Computed nanobody variants against a PTS lactose/cellobiose transporter IIA subunit

The most distinctive residue of this site is a histidine, exposed on a helix of the target with a second histidine close by on the same helix. The target is the IIA subunit of the PTS lactose/cellobiose transporter from Entomoplasmatales, part of a bacterial system that couples sugar uptake to phosphorylation. Around the two histidines the surface is mostly hydrophobic, with one nearby aspartate adding negative charge. The binder is a nanobody of 119 residues. Every structure and every effect on binding described here comes from a structure prediction model, not from a laboratory test, so whether any of these designs really binds is unknown.

The target sequence is: MEKVSTIDISMQLIGISGDSKATALVAIKKAKSGDFDKAWELCNTAKEKLTEVHKIHAEIIQTEAAGKNYDINTLYIHAQDHFTSAMIINDLAENIIELYELNKK

The starting nanobody sequence is: EVQLVESGGGVVQPGGSLRLSCAASGSFDSINIMAWYRQAPGKQRELVALILSDGFIYSADSVKGRFTISRVNAKDTVYLQMNSLRPEDTALYYCYMRIPSGDGSGPYWGQGTLVTVSS

Computed backbone of the complex, before any changes:
């Protein structure tokens, strides 16, 4: 039974997740310095990048539901860790920005 | 404006060794992905090996045990040590780097360095 390659999709997951994480971390820095307009702008940009990763994940689910099997290897498994890390960082960034805003009152 | 500068390609006999290197122009805090791809005549470009900023390494099954990827972050440089070379390793080898940014700059590719394995 042939398996669908996961190399390209793994590279996309790692790359776009990394972009989202980097953007979210910069958003936190802007909130720390009091620039909340830019902080929320960057936070939203990071979430948009994360939405792109979710669409890639949905395609994986649809392909498997159609009866095709992806090749699961250490690269693909590690790419999922990068996606999960990006989700966690985005959630934390949102909460940290809110905390900075509350402390400025 | 990031340019990747590759070196180390050449002609070598089967069983020989080559070391490829690739450096990014400029200075970067973090390069998320450093990788080598190759394209043999009449074939699609394929991943050979990658190394991530967190130290994770992956190599294609066809080169495991023979090729070793490494990086030096202070120099924004990736290396590919190729041992026990075979004629089927003959290809144009491309450097690839992805640099995370808020603007989503996307990946960068080198121009390719030719490796020929022949008697």
């Amino acid at each position: 039974m042939e398996k669908v390659s996961t190399i390209d999709i793994s590279m996309q997951l790692i790359g776009i997740s990394g972009d989202s994480k980097a953007t979210a971390l910069v958003a936190i820095k802007k909130a720390k310095s009091g620039d909340f307009d830019k902080a929320w702008e960057l936070c939203n940009t990071a979430k948009e990048k994360l939405t792109e990763v979710h669409k890639i994940h949905a395609e994986i689910i649809q392909t498997e539901a159609a009866g095709k099997n992806y090749d699961i290897n250490t690269l693909y498994i590690h790419a999922q860790d990068h996606f999960t890390s990006a989700m966690i960082i985005n959630d934390l960034a949102e909460n940290i920005i809110e905390l900075y805003e509350l402390n400025k009152k | 404006e990031v340019q990747l500068v590759e070196s180390g390609g050449g002609v070598v006999q089967p069983g020989g060794s080559l070391r490829l290197s690739c450096a990014a122009s400029g200075s970067f805090d973090s390069i998320n992905i450093m990788a080598w791809y190759r394209q043999a005549p009449g074939k699609q470009r394929e991943l050979v090996a990658l190394i991530l900023s967190d130290g994770f390494i992956y190599s294609a099954d066809s080169v495991k045990g023979r090729f070793t990827i490494s990086r030096v972050n202070a120099k924004d440089t990736v290396y590919l040590q190729m041992n026990s070379l075979r004629p089927e390793d003959t290809a144009l080898y491309y450097c690839y780097m992805r640099i995370p940014s808020g603007d989503g700059s996307g990946p960068y590719w080198g121009q390719g360095t030719l490796v020929t394995v022949s008697s």

Residues are numbered sequentially along each chain, so the nanobody positions do not follow a standard antibody scheme. The histidine pair of the target is H78 and H82. In the starting model, binder residue D54 in CDR2 hydrogen-bonds to both. Next to it, F56 packs on target residues T74, L75 and H78, L50 on M11 and L75, L52 on I14, and Y58 on I7 and L75. From CDR1, I33 packs on M11 and I14, while the side chain of N32 hydrogen-bonds to the backbone of I14. Framework residues Y37 and L47 cover M11 and I7 respectively. In CDR3, Y96 packs on M11, and R98 packs on G15 and forms a salt bridge with D19. Each round below changes the best design so far, called the parent.

Round 1 introduces F to T at position 56 in CDR2. The mutant is predicted to bind far more weakly than the parent, which is retained. In the parent, F56 lies against T74, L75 and H78 of the target. T56 keeps its packing on H78 and gains a hydrogen bond to it, but loses T74 and L75. A likely reason is that the small, polar threonine cannot replace the broad hydrophobic surface of phenylalanine, and one hydrogen bond does not make up the difference.

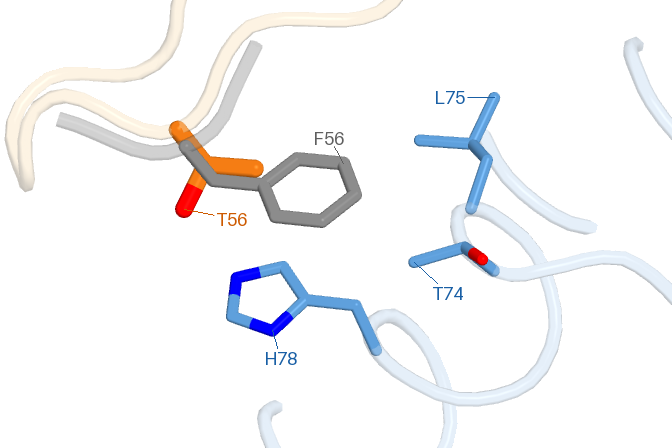
Close-up of F to T at position 56, with the old side chain in gray, the new one in orange and target residues T74, L75 and H78 in blue. Throughout, dashed lines are the polar contacts of just the one model drawn; the text goes by what most predictions agree on, which may be fewer bonds.

Round 2 carries L to Y at position 52, also in CDR2. Predicted affinity decreases sharply, and the parent stays in place. L52 packs on I14 of the target, a contact between two aliphatic side chains. With Y52 the model no longer places the nanobody with confidence, so no new contacts can be read from it. Tyrosine is larger and more polar than leucine, and it may simply not fit in this spot.

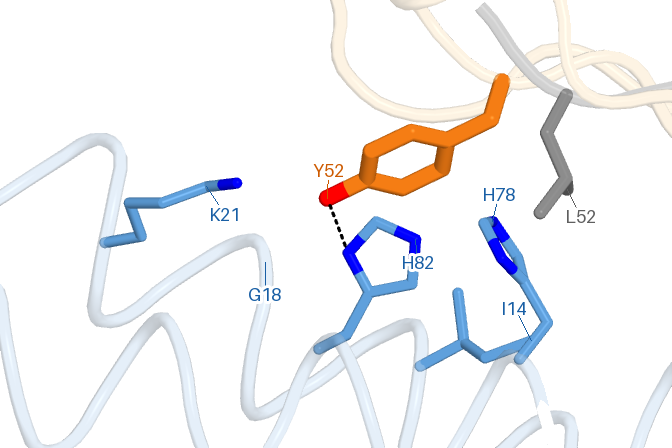
Close-up of L to Y at position 52, with target residues I14, G18, K21, H78 and H82 drawn.

Round 3 combines three CDR2 mutations: L to Y at position 50, L to I at position 52 and D to F at position 54. Together they score far below the parent, which does not change. The parent residues cover M11 and L75 through L50, I14 through L52, and H78 and H82 through the hydrogen bonds of D54. The triple mutant has no reliably predicted binding mode, so the fate of these contacts is unclear. The round cannot say which mutation does the damage, though exchanging the acidic D54 for a hydrophobic ring would remove its hydrogen bonds to the histidines.

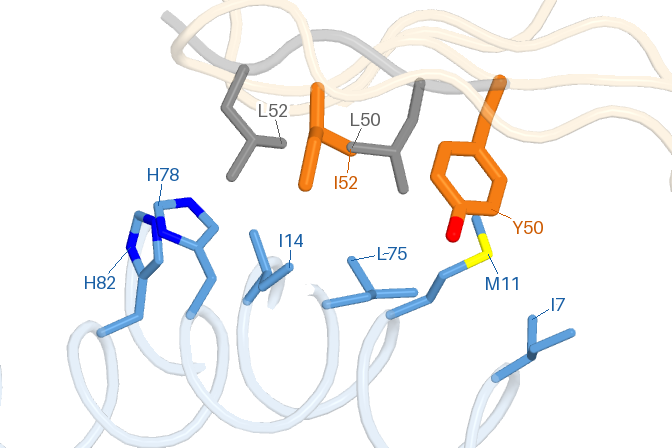
Close-up of L to I at position 52 and L to Y at position 50, with target residues I7, M11, I14, L75, H78 and H82 drawn.

Round 4 places N to F at position 32 in CDR1. The mutation is predicted to be about neutral, and the parent is kept. N32 hydrogen-bonds to the backbone of target residue I14. F32 gives up that bond and packs instead on I14, G15 and G18, while the binder's Y37 loses its packing on M11. The added hydrophobic contact and the lost contacts plausibly offset each other.

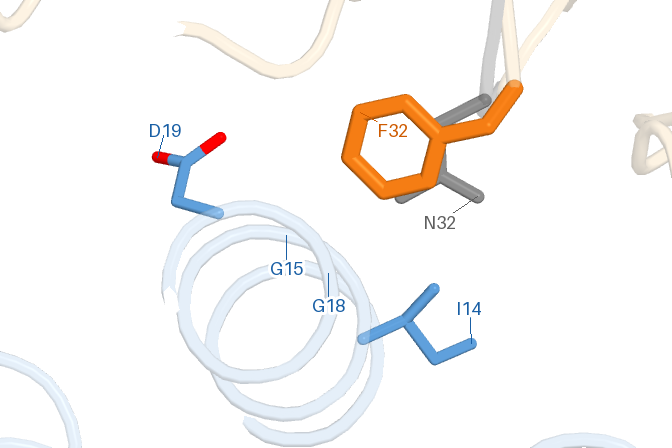
Close-up of N to F at position 32, with target residues I14, G15, G18 and D19 drawn.

Round 5 brings D to E at position 103 in CDR3. It scores level with the parent, and the parent stands. Neither D103 nor E103 holds a lasting contact with the target. Both side chains are acidic and differ only in length, so a flat result is what one would expect away from the interface.

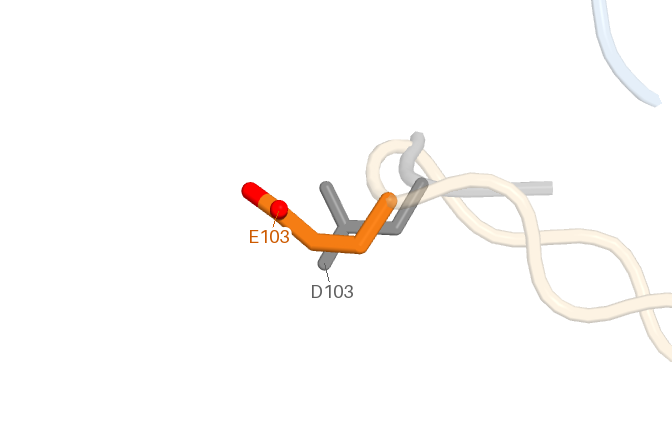
Close-up of D to E at position 103, where no target residue is close enough to be drawn.

Round 6 puts S to R at position 101 in CDR3. Predicted affinity is essentially unchanged, and the parent is not replaced. S101 only grazes target residues D19, T23 and K49, and R101 settles on none of them. Elsewhere in the loop, P100 now packs on A22 and the backbone of G102 hydrogen-bonds to T23. These gains do not show up in the ranking, and the contacts do not explain why.

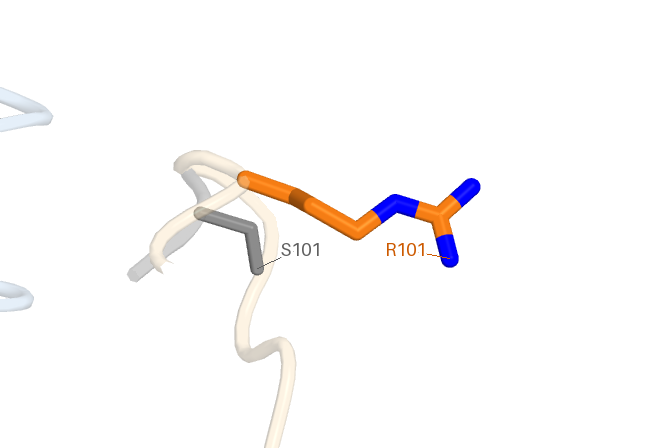
Close-up of S to R at position 101, where no target residue is close enough to be drawn.

Round 7 has G to Q at position 104 in CDR3. The mutant is predicted to bind more tightly than the parent and becomes the new parent. Neither G104 nor Q104 makes a stable contact with the target, so the effect appears to be indirect. Three neighbors in CDR3 gain contacts: the side chain of R98 adds a hydrogen bond to the backbone of G15, and P100 and S101 both pack on A22. Glycine is the most flexible residue, so replacing it may steady the loop, although the contacts alone cannot prove this.

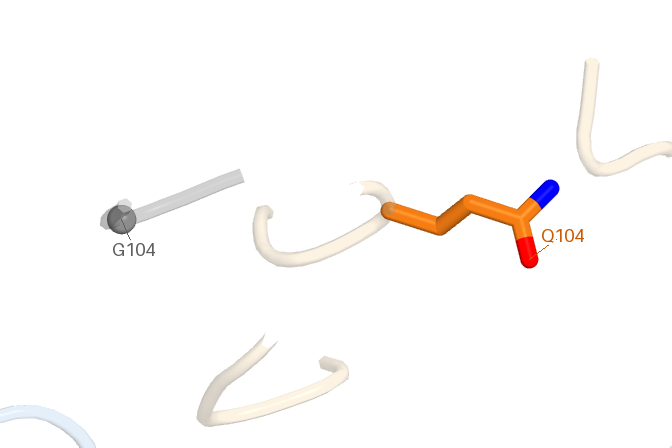
Close-up of G to Q at position 104, with the old binder laid onto the new pose and no target residue close enough to be drawn.

Round 8, starting from the Q104 parent, introduces D to Y at position 54 in CDR2. The change is predicted to be deleterious, and the parent is retained. D54 hydrogen-bonds to H78 and H82 of the target, whereas Y54 finds no lasting partner there. F56 next door also loses its packing on T74. The compact, negatively charged aspartate probably suits the two histidines better than a bulky, neutral ring.

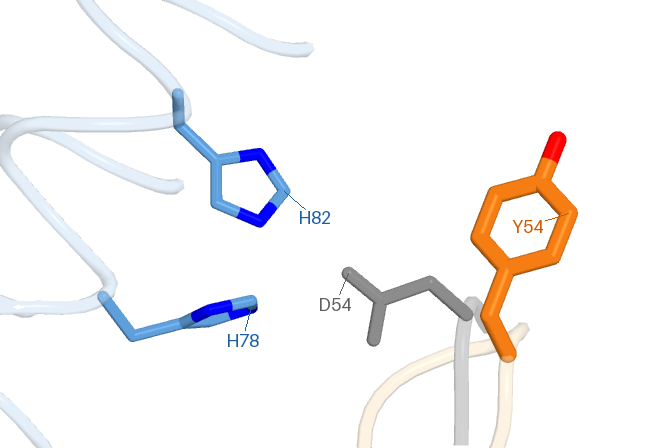
Close-up of D to Y at position 54, with target residues H78 and H82 drawn.

Round 9 isolates L to Y at position 50, a mutation seen earlier only in combination. On its own it scores far below the parent, which remains. L50 packs on target residues M11 and L75. With Y50 the predicted complex becomes too uncertain to read. The larger, more polar tyrosine may be too big for the space leucine occupies, and this single change would be enough to account for much of the loss in round 3.

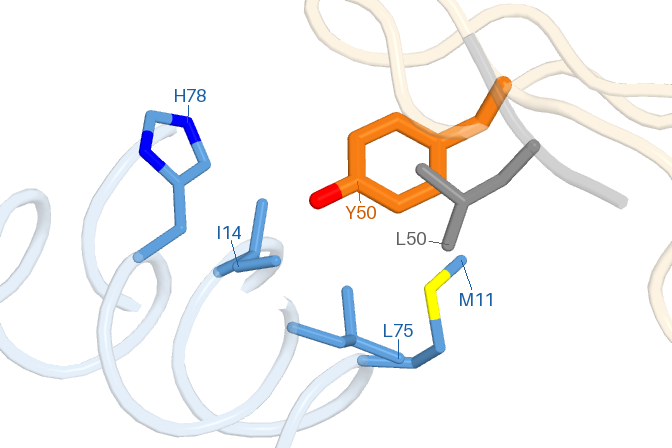
Close-up of L to Y at position 50, with target residues M11, I14, L75 and H78 drawn.

Round 10 joins three CDR3 mutations: R to D at position 98, P to F at position 100 and S to A at position 105. The combination is predicted to bind more weakly, and the parent carries on. R98 packs on G15, hydrogen-bonds to its backbone and forms a salt bridge with D19; D98 does no more than brush G15. F100 keeps the packing on A22 that P100 had, and A105 gains packing on D19. Elsewhere, Y58 loses I7 and S101 loses A22. The three effects cannot be separated, but setting a negative charge near the negative D19 is a plausible cost.

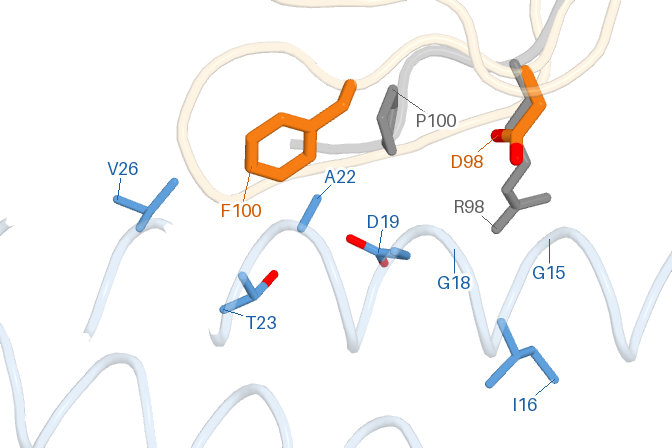
Close-up of P to F at position 100 and R to D at position 98, with target residues G15, I16, G18, D19, A22, T23 and V26 drawn.

Round 11 returns to L to Y at position 52, now in the Q104 parent. The outcome matches round 2: predicted affinity falls steeply and the parent is unchanged. In this parent L52 packs on both I14 and H82 of the target. Y52 again leaves the model without a dependable placement. The same loss in two backgrounds strengthens the inference that tyrosine is too large or too polar here.

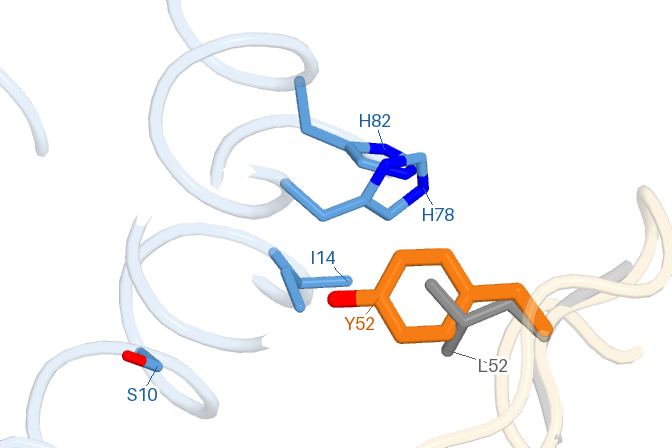
Close-up of L to Y at position 52, with the variant laid onto the earlier design's pose and target residues S10, I14, H78 and H82 drawn.

Round 12 makes L to V at position 50. This mutation is predicted to be beneficial, and the V50 design becomes the parent. L50 packs on M11 and L75, while V50 keeps only M11. Around it, L47 gains packing on M11 and Y58 gains packing on N73, although I33 loses M11. Valine is smaller but still hydrophobic, which may let neighboring side chains sit closer to the target.

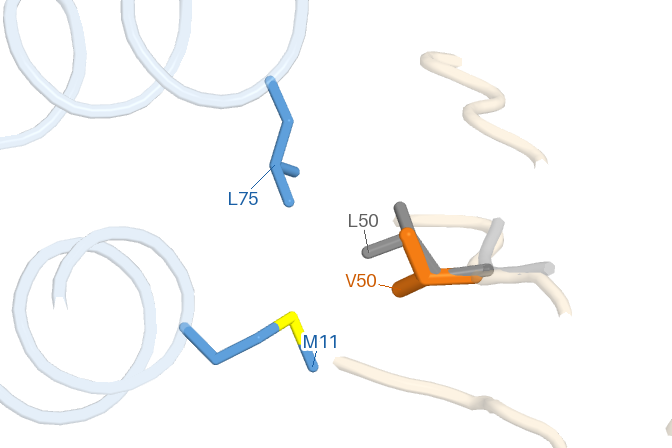
Close-up of L to V at position 50, with target residues M11 and L75 drawn.

Round 13 groups V to W at position 50, F to Y at position 56 and S to W at position 101. The triple mutant is predicted to bind far more weakly than the parent, which holds its place. The parent residues supply packing on M11 from V50, on T74, L75 and H78 from F56, and on A22 from S101. None of this can be followed in the mutant, whose binding mode is not predicted with confidence. No single mutation can be blamed, though the bulk of tryptophan at position 50 is a reasonable suspect given the failure of tyrosine there.

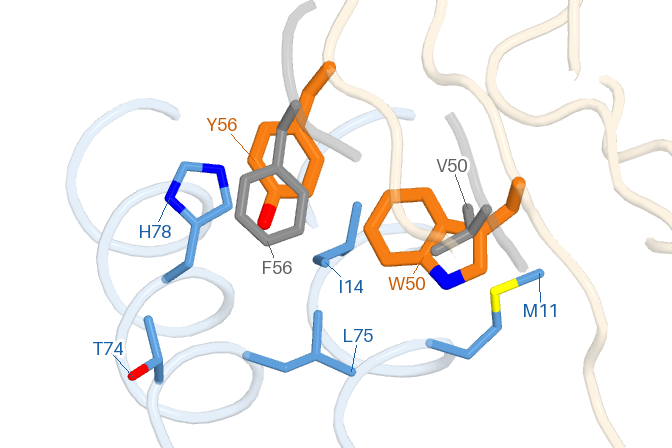
Close-up of F to Y at position 56 and V to W at position 50, with target residues M11, I14, T74, L75 and H78 drawn.

Round 14 pairs A to V at position 35 in CDR1 with two CDR3 mutations, P to V at position 100 and S to Y at position 101. The set scores far below the parent, and nothing is carried forward. A35 and V35 alike only skim M11. P100 and S101 both pack on A22 in the parent, but V100 scarcely meets it and Y101 has no lasting contact. D103 of the binder gains a salt bridge with K38 of the target and packing on L42. The loss of hydrophobic contact at A22 may contribute, but it seems a modest explanation for so large a drop, and the mutations are not separated.

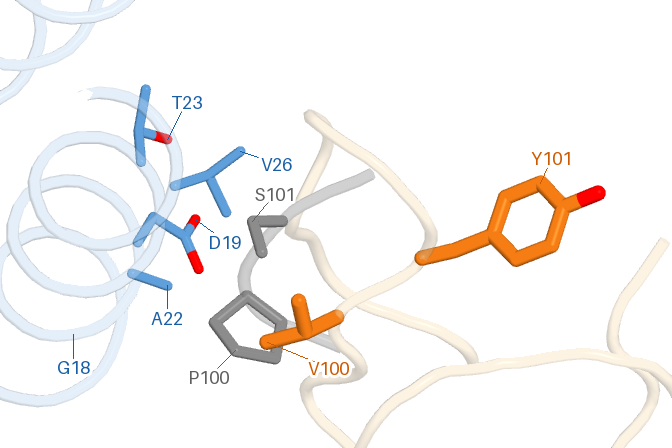
Close-up of P to V at position 100 and S to Y at position 101, with target residues G18, D19, A22, T23 and V26 drawn.

Round 15 merges Y to L at position 58 in CDR2 with R to M at position 98 and I to V at position 99 in CDR3. Predicted affinity decreases greatly, so the parent survives. Y58 packs on I7, N73 and L75 of the target, and L58 retains only L75. M98 still packs on G15 but loses the hydrogen bond to its backbone and the salt bridge with D19. I99 touches D19 lightly, and V99 not reliably at all. I33 regains M11 and P100 picks up G18, without rescuing the design. Methionine is uncharged and cannot pair with D19, a likely part of the loss, but the share of each mutation is unknown.

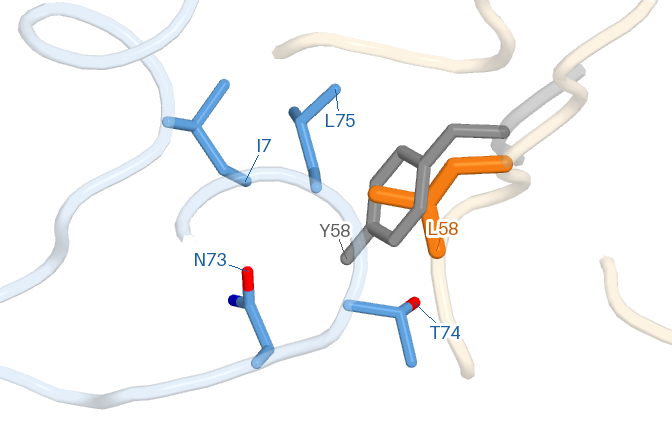
Close-up of Y to L at position 58, with target residues I7, N73, T74 and L75 drawn.

Round 16 assembles V to T at position 50, D to S at position 54 and S to N at position 101. Together they are predicted to be deleterious, and the parent is kept. T50 still packs on M11, as V50 does. D54 hydrogen-bonds to H78 and H82, but S54 merely grazes H78. N101 loses the packing of S101 on A22, and R98 loses its hydrogen bond to the backbone of G15. The missing negative charge beside the histidines is a plausible contributor, in line with round 8, though the mutations came together.

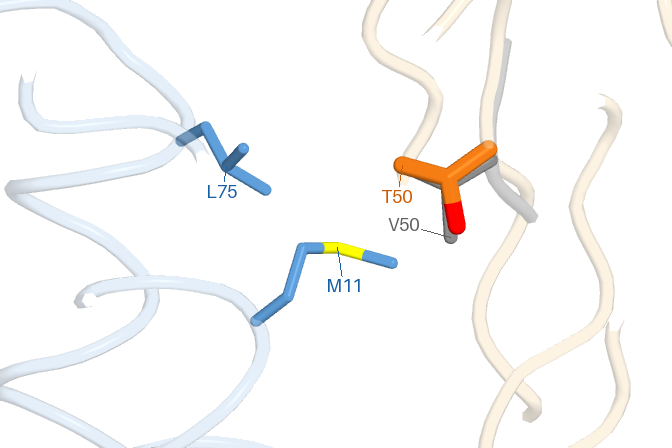
Close-up of V to T at position 50, with target residues M11 and L75 drawn.

Round 17 unites L to I at position 52 in CDR2 with R to W at position 98 and P to Y at position 100 in CDR3. The trio is predicted to bind more tightly than the parent and replaces it. I52 packs on I14 just as L52 does. W98 gives up the salt bridge of R98 but hydrogen-bonds to D19 and to the backbone of G15, and it packs on Q12, G15, I16 and D19. Y100 keeps the packing of P100 on A22, adds D19 and hydrogen-bonds to T23. N32 regains its bond to the backbone of I14, I33 regains M11 and V50 regains L75, while L47 loses M11 and S101 loses A22. Large aromatic side chains that can also hydrogen-bond seem to suit this edge of the site, but the credit belongs to the three mutations jointly.

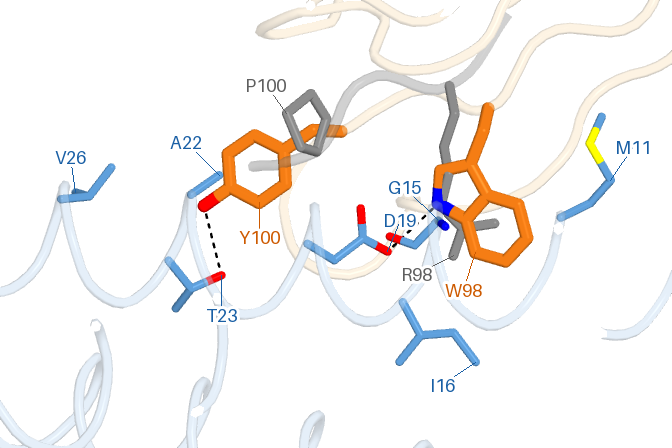
Close-up of R to W at position 98 and P to Y at position 100, with target residues M11, G15, I16, D19, A22, T23 and V26 drawn.

The round 17 design is the overall best, and it is predicted to bind far more tightly than the starting nanobody. It differs from the start by V50, I52, W98, Y100 and Q104.

The final nanobody sequence is: EVQLVESGGGVVQPGGSLRLSCAASGSFDSINIMAWYRQAPGKQRELVAVIISDGFIYSADSVKGRFTISRVNAKDTVYLQMNSLRPEDTALYYCYMWIYSGDQSGPYWGQGTLVTVSS

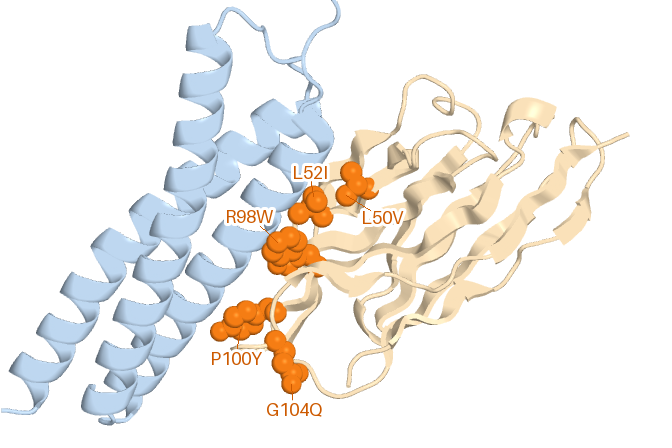
The whole final complex, with the target in pale blue, the binder in pale orange and the side chains that differ from the start shown as orange spheres.

Taken together, the predictions favor a binder that lays a hydrophobic CDR2 across M11, I14 and L75 of the target while meeting its polar groups at a few fixed points. Position 50 wants a compact hydrophobic residue: valine is favored over leucine, and tyrosine is strongly disfavored. Position 52 wants an aliphatic side chain against I14. Leucine serves, isoleucine is accepted in the best design, and tyrosine fails in both backgrounds. Position 56 wants phenylalanine against T74, L75 and H78; threonine is a poor substitute, and tyrosine appears only in a failed combination. Position 54 wants aspartate for H78 and H82, since tyrosine is disfavored alone and serine does no better within a group. Tyrosine at position 58 is worth keeping for its packing on I7, N73 and L75, although its replacement was never isolated.

In CDR3, position 98 wants a side chain that both packs on G15 and engages D19. Arginine does this and tryptophan does it over a wider area, whereas aspartate and methionine, each in a losing combination, lose the link to D19. Tyrosine at position 100 reaches D19, A22 and T23, but its benefit is not separated from that of W98 and I52. Glutamine at position 104 helps without touching the target, a reminder that a loop residue can matter indirectly. Position 32 accepts either asparagine or phenylalanine with little predicted difference, and the conservative change at position 103 has no visible effect. What to avoid, on this evidence, is bulk at positions 50 and 52, loss of the acidic group at position 54, loss of the aromatic ring at position 56, and a negative charge facing D19.